# Sequential redesign of a minibinder against the toxin CcdB

The target was the toxin CcdB from an unclassified *Sphingomonas*, and the binder was a minibinder of 82 residues.

Target sequence: MAQFDVFRLSDSSLVLDCQSDLINAYETRFVVPLIVAEADAVIIPRLHPRFRIEETDVVMVTQFAGTISRRELMTRIGSLEHERLRIISAIDVLTGSG

Starting binder sequence: SPEERRVARARRAARQIINILRGFARRIARQLGADEELREFERAARRIQRRVSESDDVAEIRQLKDEFIARKTEFKARAARN

The binding effects reported here are plausible, but they are only predictions, and the structures behind them were likewise computed, not measured.

## 1. Q16M

The first design carried the mutation Q16M in helix 1 of the binder. It is expected to be a far weaker binder than the parent sequence, here the starting binder, so glutamine was kept. In the parent sequence, Gln16 lay against Ile35 and Val36 of the target, and its side chain formed a hydrogen bond to the backbone of Val36. With methionine, the modelled complex did not settle into a placement that could be trusted, so no new contacts can be described. Methionine is similar in length to glutamine but cannot replace that hydrogen bond, which probably contributed to the loss.

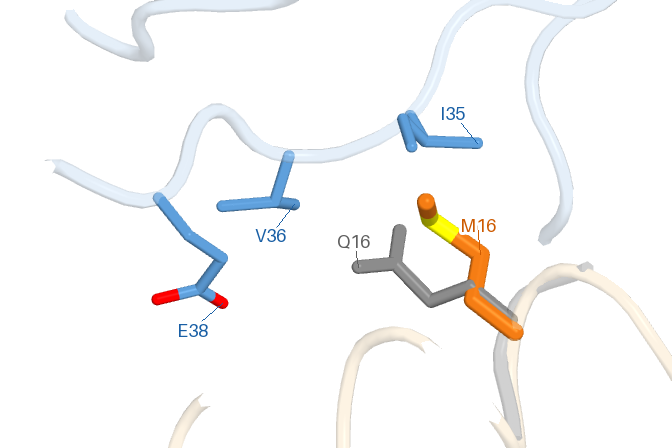
Close-up of Q16M laid onto the earlier design's pose, with the old side chain in gray, the new one in orange and the target residues Ile35, Val36 and Glu38 in blue. Here and below, any dashes link polar atoms that lie close in one sampled model; only those that persist from model to model count as bonds in the text.

## 2. R12D

The second design tested R12D, one helical turn before Gln16. It scores about level with the parent sequence in the predictions and was not carried forward. Arg12 had formed a salt bridge with the target's Glu38. Asp12 carries the opposite charge and held no lasting contact with the target, while the binder's Ile17 gained a contact with target Ile35. An acidic residue near Glu38 would be expected to cost binding, yet no clear penalty was predicted. The new contact at Ile17 may have offset the lost salt bridge, though the contacts alone do not settle the point.

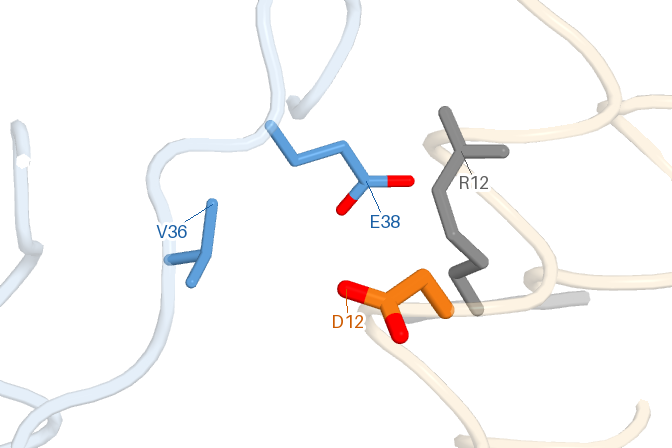
Close-up of R12D with the target residues Val36 and Glu38.

## 3. R9T

The mutation R9T replaced a long, charged residue near the start of helix 1 with a short, polar one. This design is predicted to bind better than the parent sequence, and Thr9 was carried forward. Arg9 had packed against the target's Glu38 and paired with its Asp40. Thr9 still touched Glu38 and added a contact with Val36. Around it, the binder's Arg6 took up a salt bridge with Asp40, Arg12 exchanged its salt bridge with Glu38 for packing against Val36, and Ile17 reached Ile35. The gain may reflect this rearrangement, in which Asp40 kept a positively charged partner while the smaller threonine sat beside Val36.

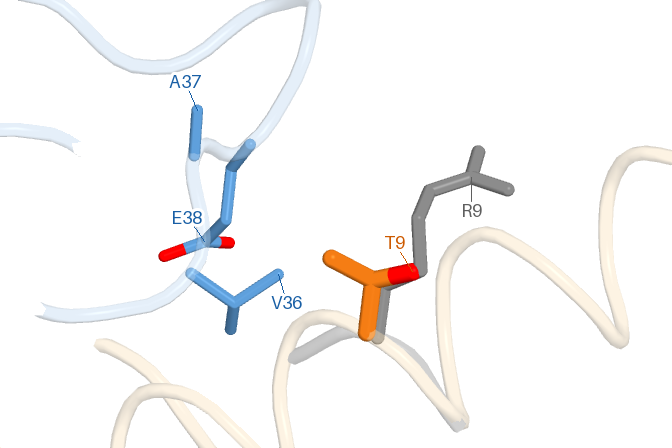
Close-up of R9T, with the old binder laid onto the new pose, and the target residues Val36, Ala37 and Glu38.

## 4. R12T

With Thr9 in place, the next mutation was R12T. The resulting design outperforms the parent sequence in silico, and it became the new parent. Arg12 no longer paired with Glu38 at this stage; its listed contact was with the target's Val36, and Thr12 kept that same contact. The list of contacts therefore shows no gain that would explain the result. One plausible reading is that a small, uncharged side chain suits the nonpolar surface of Val36 better than an arginine whose charge had no partner there.

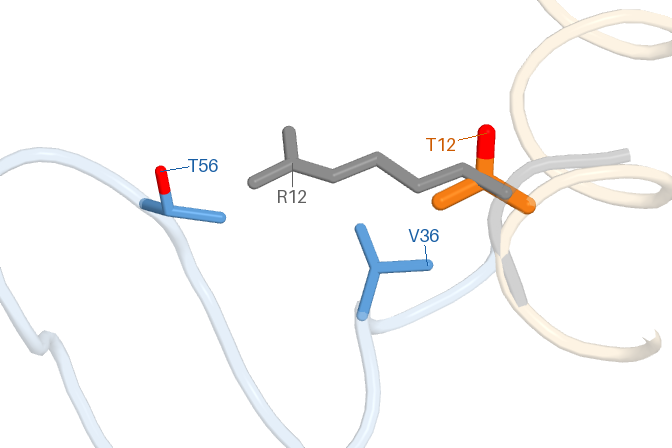
Close-up of R12T with the target residues Val36 and Thr56.

## 5. I20S

The mutation I20S placed a small, polar residue further along helix 1, where the parent sequence had a large, nonpolar one. The design is a poorer predicted binder, and isoleucine was retained. Ile20 had packed against Ser13 and Pro33 of the target, whereas Ser20 kept only the contact with Pro33. Serine has less nonpolar surface to bury against the proline, which is the likely reason for the drop.

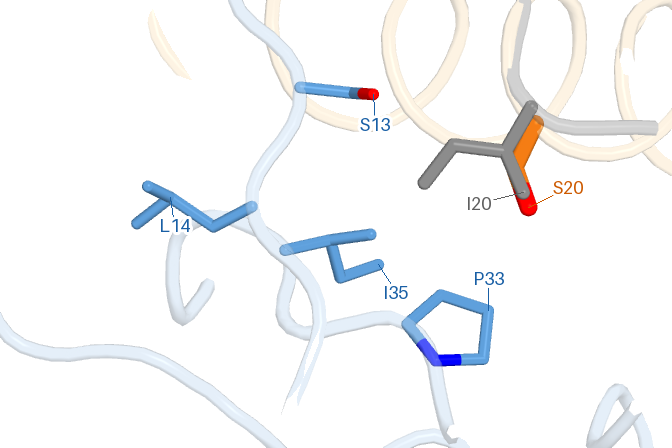
Close-up of I20S with the target residues Ser13, Leu14, Pro33 and Ile35.

## 6. I17L

In the next design, I17L exchanged one nonpolar side chain for another of the same size but different branching. It scores above the parent sequence in the predictions, and Leu17 was carried forward. Ile17 had touched Pro33, Ile35 and Phe64 of the target; Leu17 held on to Ile35 and Phe64 but lost Pro33. The contacts thus became fewer while the prediction improved, so they do not explain the result. The different shape of leucine may fit this nonpolar patch better, but that remains an inference.

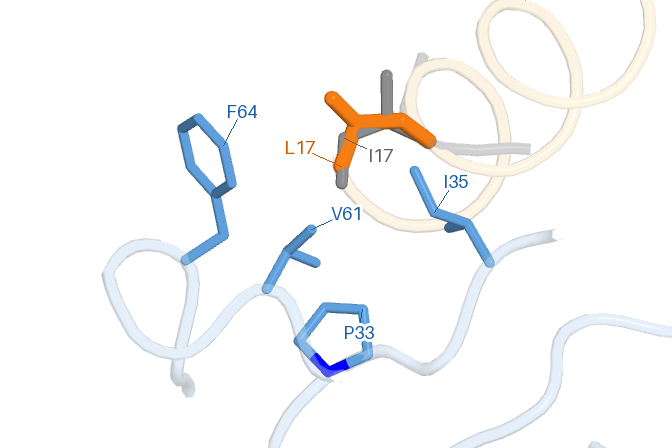
Close-up of I17L with the target residues Pro33, Ile35, Val61 and Phe64.

## 7. L21Y

The mutation L21Y introduced a large aromatic residue on helix 1, next to the target's Phe64. This design is predicted to bind far worse than the parent sequence, and Leu21 was kept. Both the old and the new side chain packed against Phe64, and the binder's Lys72 gained a contact with the same phenylalanine. An aromatic pair might have looked attractive on paper. The bulk of tyrosine may have been hard to accommodate here, although the listed contacts do not show where any strain arose.

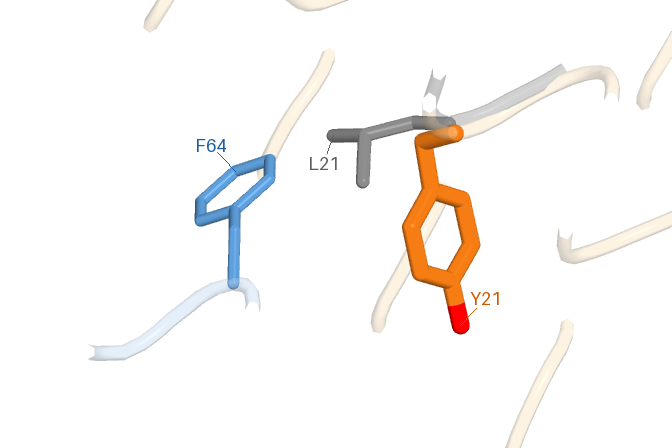
Close-up of L21Y with the target residue Phe64.

## 8. T12M

Position 12 was revisited with T12M, which offered a longer, nonpolar side chain to the same part of the target. In silico the design performs about as well as the parent sequence, and threonine stayed. Thr12 and Met12 both packed against the target's Val36. Elsewhere, Arg62 in helix 3 of the binder lost its contact with target Ala41. The extra length of methionine brought no further listed contact, which is consistent with the lack of a predicted gain.

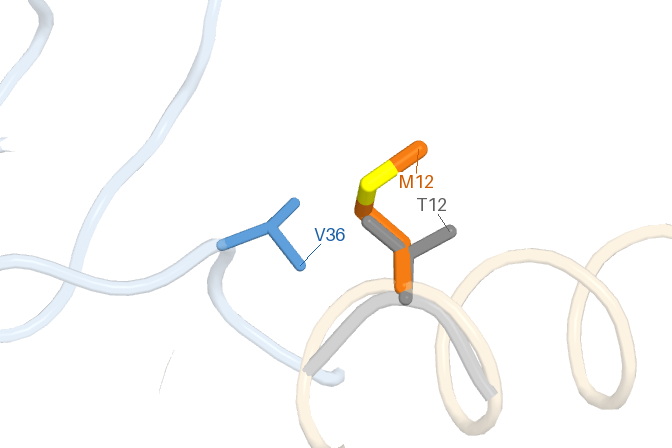
Close-up of T12M with the target residue Val36.

## 9. Q16F

The mutation Q16F put an aromatic ring in place of the glutamine on helix 1. The design falls far below the parent sequence in predicted binding and was set aside. Gln16 had packed against Ile35 and Val36 of the target while its side chain bonded to the backbone of Val36. Phe16 touched Ser12 and Ser13 instead, and the neighbouring Leu17 lost its contact with Ile35. Phenylalanine cannot form the hydrogen bond that glutamine made, and its ring ended up beside two polar serines, a poor match that probably added to the loss.

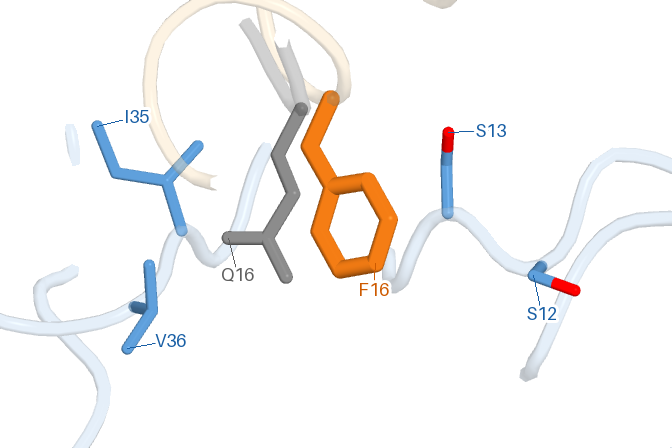
Close-up of Q16F with the target residues Ser12, Ser13, Ile35 and Val36.

## 10. Q16V

The next design tested Q16V, a shorter, nonpolar replacement at the same position. It is expected to be a much weaker binder than the parent sequence, and Gln16 was again retained. The parent contacts were those with target Ile35 and Val36, including the side-chain hydrogen bond to the backbone of Val36. The model gave no dependable placement for the valine variant, so its own contacts cannot be stated. As valine has no polar group in its side chain, the missing hydrogen bond is a reasonable part of the explanation.

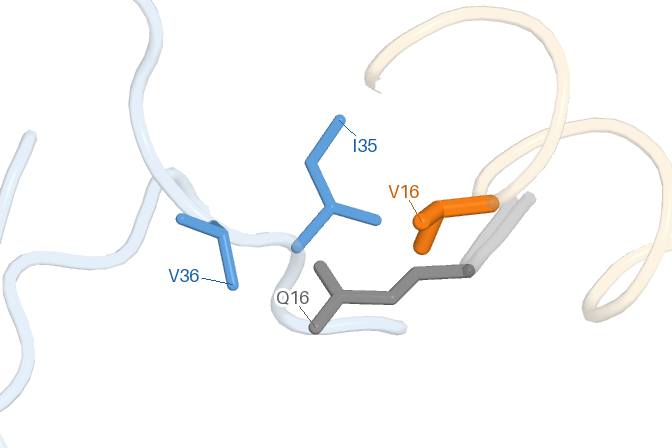
Close-up of Q16V with the target residues Ile35 and Val36.

## 11. A13Y

The mutation A13Y replaced one of the smallest side chains on helix 1 with one of the largest. The design underperforms the parent sequence in silico and was not kept. Ala13 had packed against the target's Glu38. Tyr13 touched Glu38 as well as Ile35 and Val36, so its own contacts increased. Its neighbours fared less well: Thr9 lost Val36 and Leu17 lost Ile35, while Arg62 exchanged its contact with Ala41 for packing against Asp40. The bulk of tyrosine probably displaced contacts that were already serving the interface.

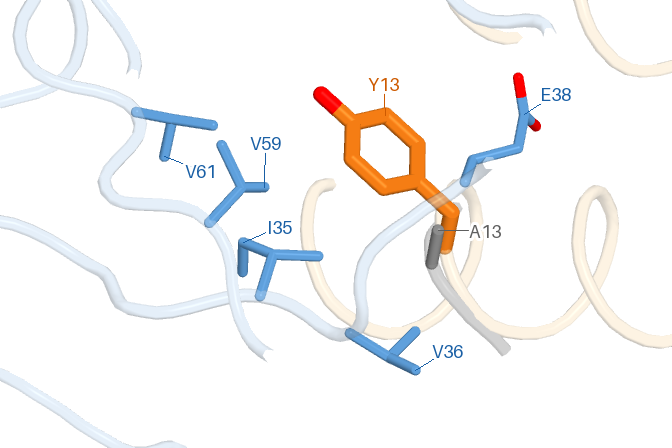
Close-up of A13Y with the target residues Ile35, Val36, Glu38, Val59 and Val61.

## 12. A10E/N19Q

Two mutations on helix 1 were made together in this design, A10E/N19Q. The pair is predicted to bind far worse than the parent sequence, and neither change was carried forward. Ala10 had only grazed the target's Glu38, and Asn19 had made slight contact with Asp11 and Ser13. No reliable arrangement of the complex emerged for the double mutant, so the new contacts are unknown. A glutamate near Glu38 would bring like charges together, which may have contributed, but the effects of the two mutations cannot be separated.

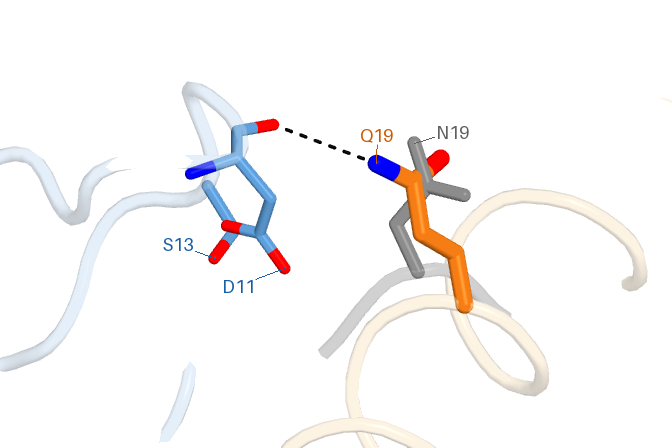
Close-up of N19Q with the target residues Asp11 and Ser13.

## 13. R62N

Attention moved to helix 3 of the binder with R62N. This design is a poorer predicted binder than the parent sequence, and arginine was retained. Arg62 had formed salt bridges with Glu38 and Asp40 of the target and had packed against Ala41. Asn62 made only marginal contact with the two acidic residues. Val58 of the binder gained a contact with Asp40, while Ala13 lost its contact with Glu38. Asparagine has neither the positive charge nor the length of arginine, and the combined loss may explain the result.

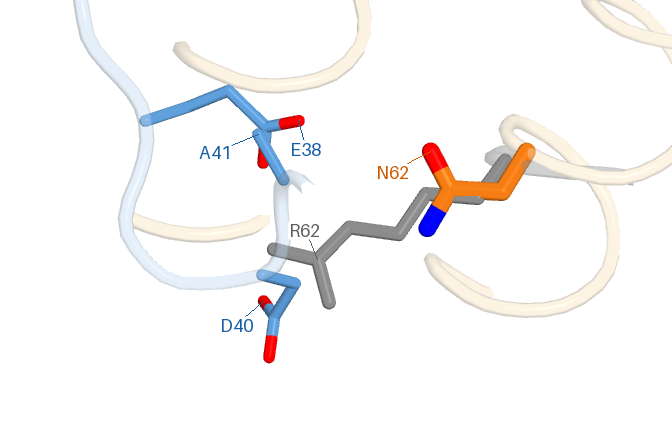
Close-up of R62N with the target residues Glu38, Asp40 and Ala41.

## 14. I69S

The mutation I69S, also in helix 3, exchanged a nonpolar side chain for a small, polar one. The design scores much the same as the parent sequence in the predictions, and isoleucine stayed in place. Ile69 had packed against the target's Phe64, and Ser69 still did so. The preserved contact fits the absence of a clear change and suggests that little of the predicted binding depended on the larger side chain.

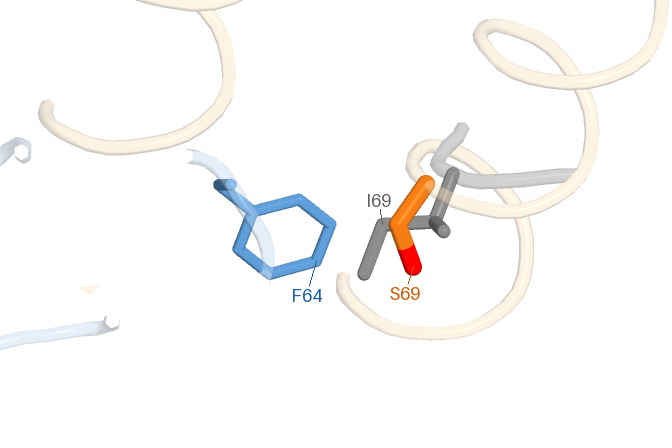
Close-up of I69S with the target residue Phe64.

## 15. N19G/G23A

This design combined two mutations one helical turn apart, N19G/G23A. Together they are predicted to bind better than the parent sequence, and both were carried forward. Asn19 had lightly touched Asp11 and Ser13 of the target, and Gly19 kept only a slight contact with Asp11. Gly23 had held no lasting contact, whereas Ala23 just reached Ile68. Among the binder's other residues, Leu17 gained Pro33, Ile20 gained Val15 and Phe24 gained Ala65, while Gln16 lost Ile35 and Arg62 lost Ala41. The added nonpolar contacts may underlie the gain, but the share of each mutation is unknown.

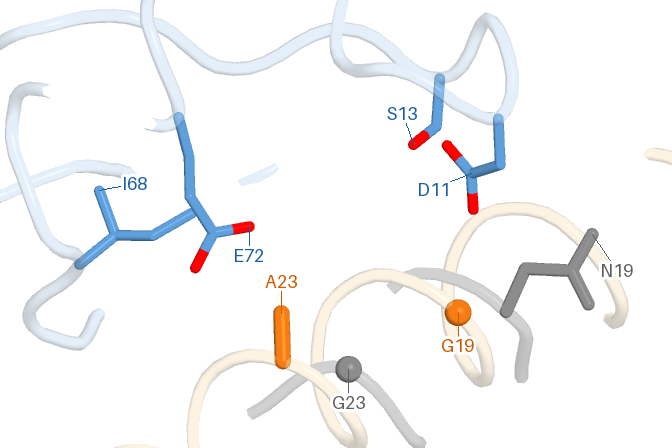
Close-up of N19G/G23A with the target residues Asp11, Ser13, Ile68 and Glu72.

## 16. R27A

The mutation R27A shortened a long, charged side chain towards the end of helix 1. The design is expected to be a stronger binder than the parent sequence, and Ala27 was carried forward. Arg27 had packed against Thr28, Thr67 and Ile68 of the target and had shared a hydrogen bond with Thr67. Ala27 kept only the contact with Ile68. The loss of contacts would not by itself predict an improvement. Possibly the small, nonpolar alanine suits Ile68 better than a charged side chain did.

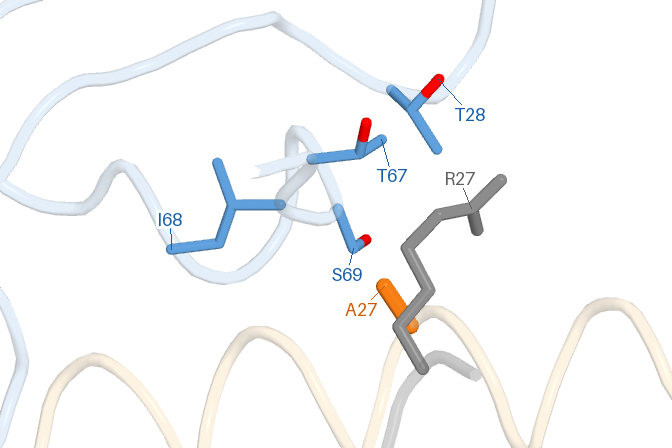
Close-up of R27A with the target residues Thr28, Thr67, Ile68 and Ser69.

## 17. A27Q

The same position was then tested with A27Q, a longer, polar but uncharged side chain. The predictions place this design level with the parent sequence, and alanine was kept. Ala27 had touched only the target's Ile68, while Gln27 also packed against Thr28 and Thr67. These regained contacts brought no clear predicted benefit, perhaps because they were balanced by the cost of placing a polar side chain beside Ile68.

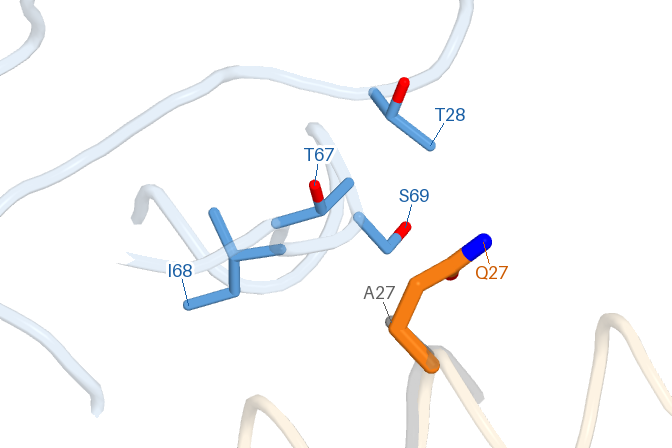
Close-up of A27Q with the target residues Thr28, Thr67, Ile68 and Ser69.

## 18. L21V

The mutation L21V trimmed the nonpolar side chain near target Phe64. In silico this design neither outperforms nor underperforms the parent sequence to any clear degree, and it was not adopted. Leu21 had made only slight contact with Phe64 by this stage, and Val21 held no lasting contact at all. Gln16 also lost Ser13, and Leu17 lost Pro33. Since the original contact was already weak, shortening the side chain probably removed little, although the losses at its neighbours might have been expected to cost more.

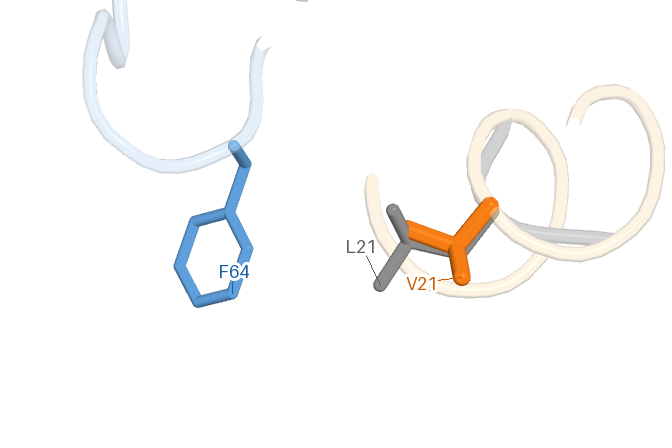
Close-up of L21V with the target residue Phe64.

## 19. R62M

This design tested R62M in helix 3, replacing a charged side chain with a nonpolar one of comparable reach. It is predicted to bind about as well as the parent sequence, and Arg62 was retained. Arg62 had formed salt bridges with Glu38 and Asp40 of the target. Met62 only brushed Asp40, while the binder's Val58 gained a contact with that residue. The salt bridges were lost without a clear predicted penalty; the length and nonpolar surface of methionine may have compensated in part.

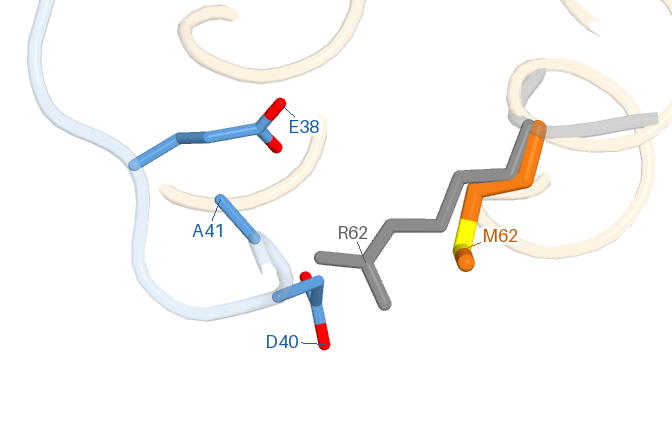
Close-up of R62M with the target residues Glu38, Asp40 and Ala41.

## Overall best design

The overall best was the design obtained with R27A, which combined R9T, R12T, I17L, N19G/G23A and R27A. It is predicted to bind far better than the starting binder, and its modelled interface is confident.

Final binder sequence: SPEERRVATARTAARQLIGILRAFARAIARQLGADEELREFERAARRIQRRVSESDDVAEIRQLKDEFIARKTEFKARAARN

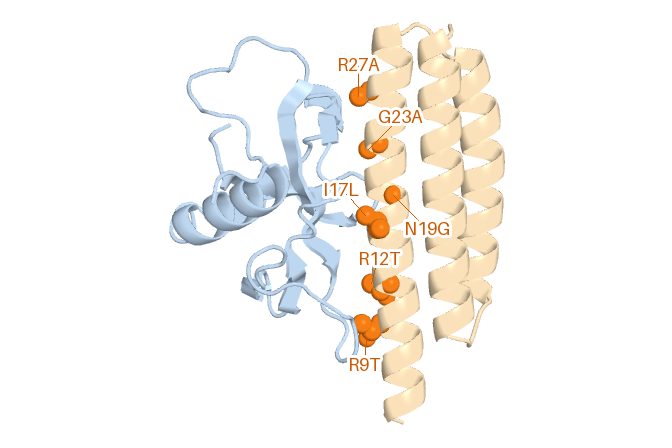
The whole final complex, with the target in pale blue, the binder in pale orange and the side chains that differ from the start shown as orange spheres.

## What this target asks of a binder

The predictions favor a binder whose helix 1 lays a largely nonpolar face across the target's Val15, Val31, Pro33, Val36, Phe64 and Ile68. Leucine at position 17 and isoleucine at position 20 serve this face, and serine at 20 was predicted to be worse. Phe24 makes the broadest set of nonpolar contacts in the final model, but it was never varied, so its importance is only inferred.

Position 16 is the clear exception to the nonpolar pattern. It favors glutamine, whose side chain bonds to the backbone of target Val36; methionine, phenylalanine and valine were all predicted to be far worse.

Size matters along the same helix. Alanine is favored over tyrosine at position 13, and leucine or valine over tyrosine at position 21. Beside target Val36, threonine was favored over arginine at positions 9 and 12, with methionine equally acceptable at 12. Near target Ile68, position 27 favors alanine or glutamine over arginine. The pair Gly19 and Ala23 was favored together, so neither can be credited alone, and the poor result for A10E/N19Q leaves the same doubt.

Acidic target residues offer partners for positive charge. In the final model, Arg6 pairs with Asp40, Arg26 with Glu72, and Arg62 with both Glu38 and Asp40. Only position 62 was tested: asparagine was worse there, but methionine was about equal, so the charge is useful without appearing essential. Position 69 tolerated serine as well as isoleucine. Arg30 lies close to the target's Arg71, a pairing of like charges that remains untested.

The predictions therefore advise against replacing Gln16, against bulky aromatic side chains at positions 13 and 21, and against a small, polar residue at position 20. They also show that more contacts do not guarantee a better design: A13Y gained contacts of its own and was predicted to be worse, whereas R27A lost several and was predicted to be better.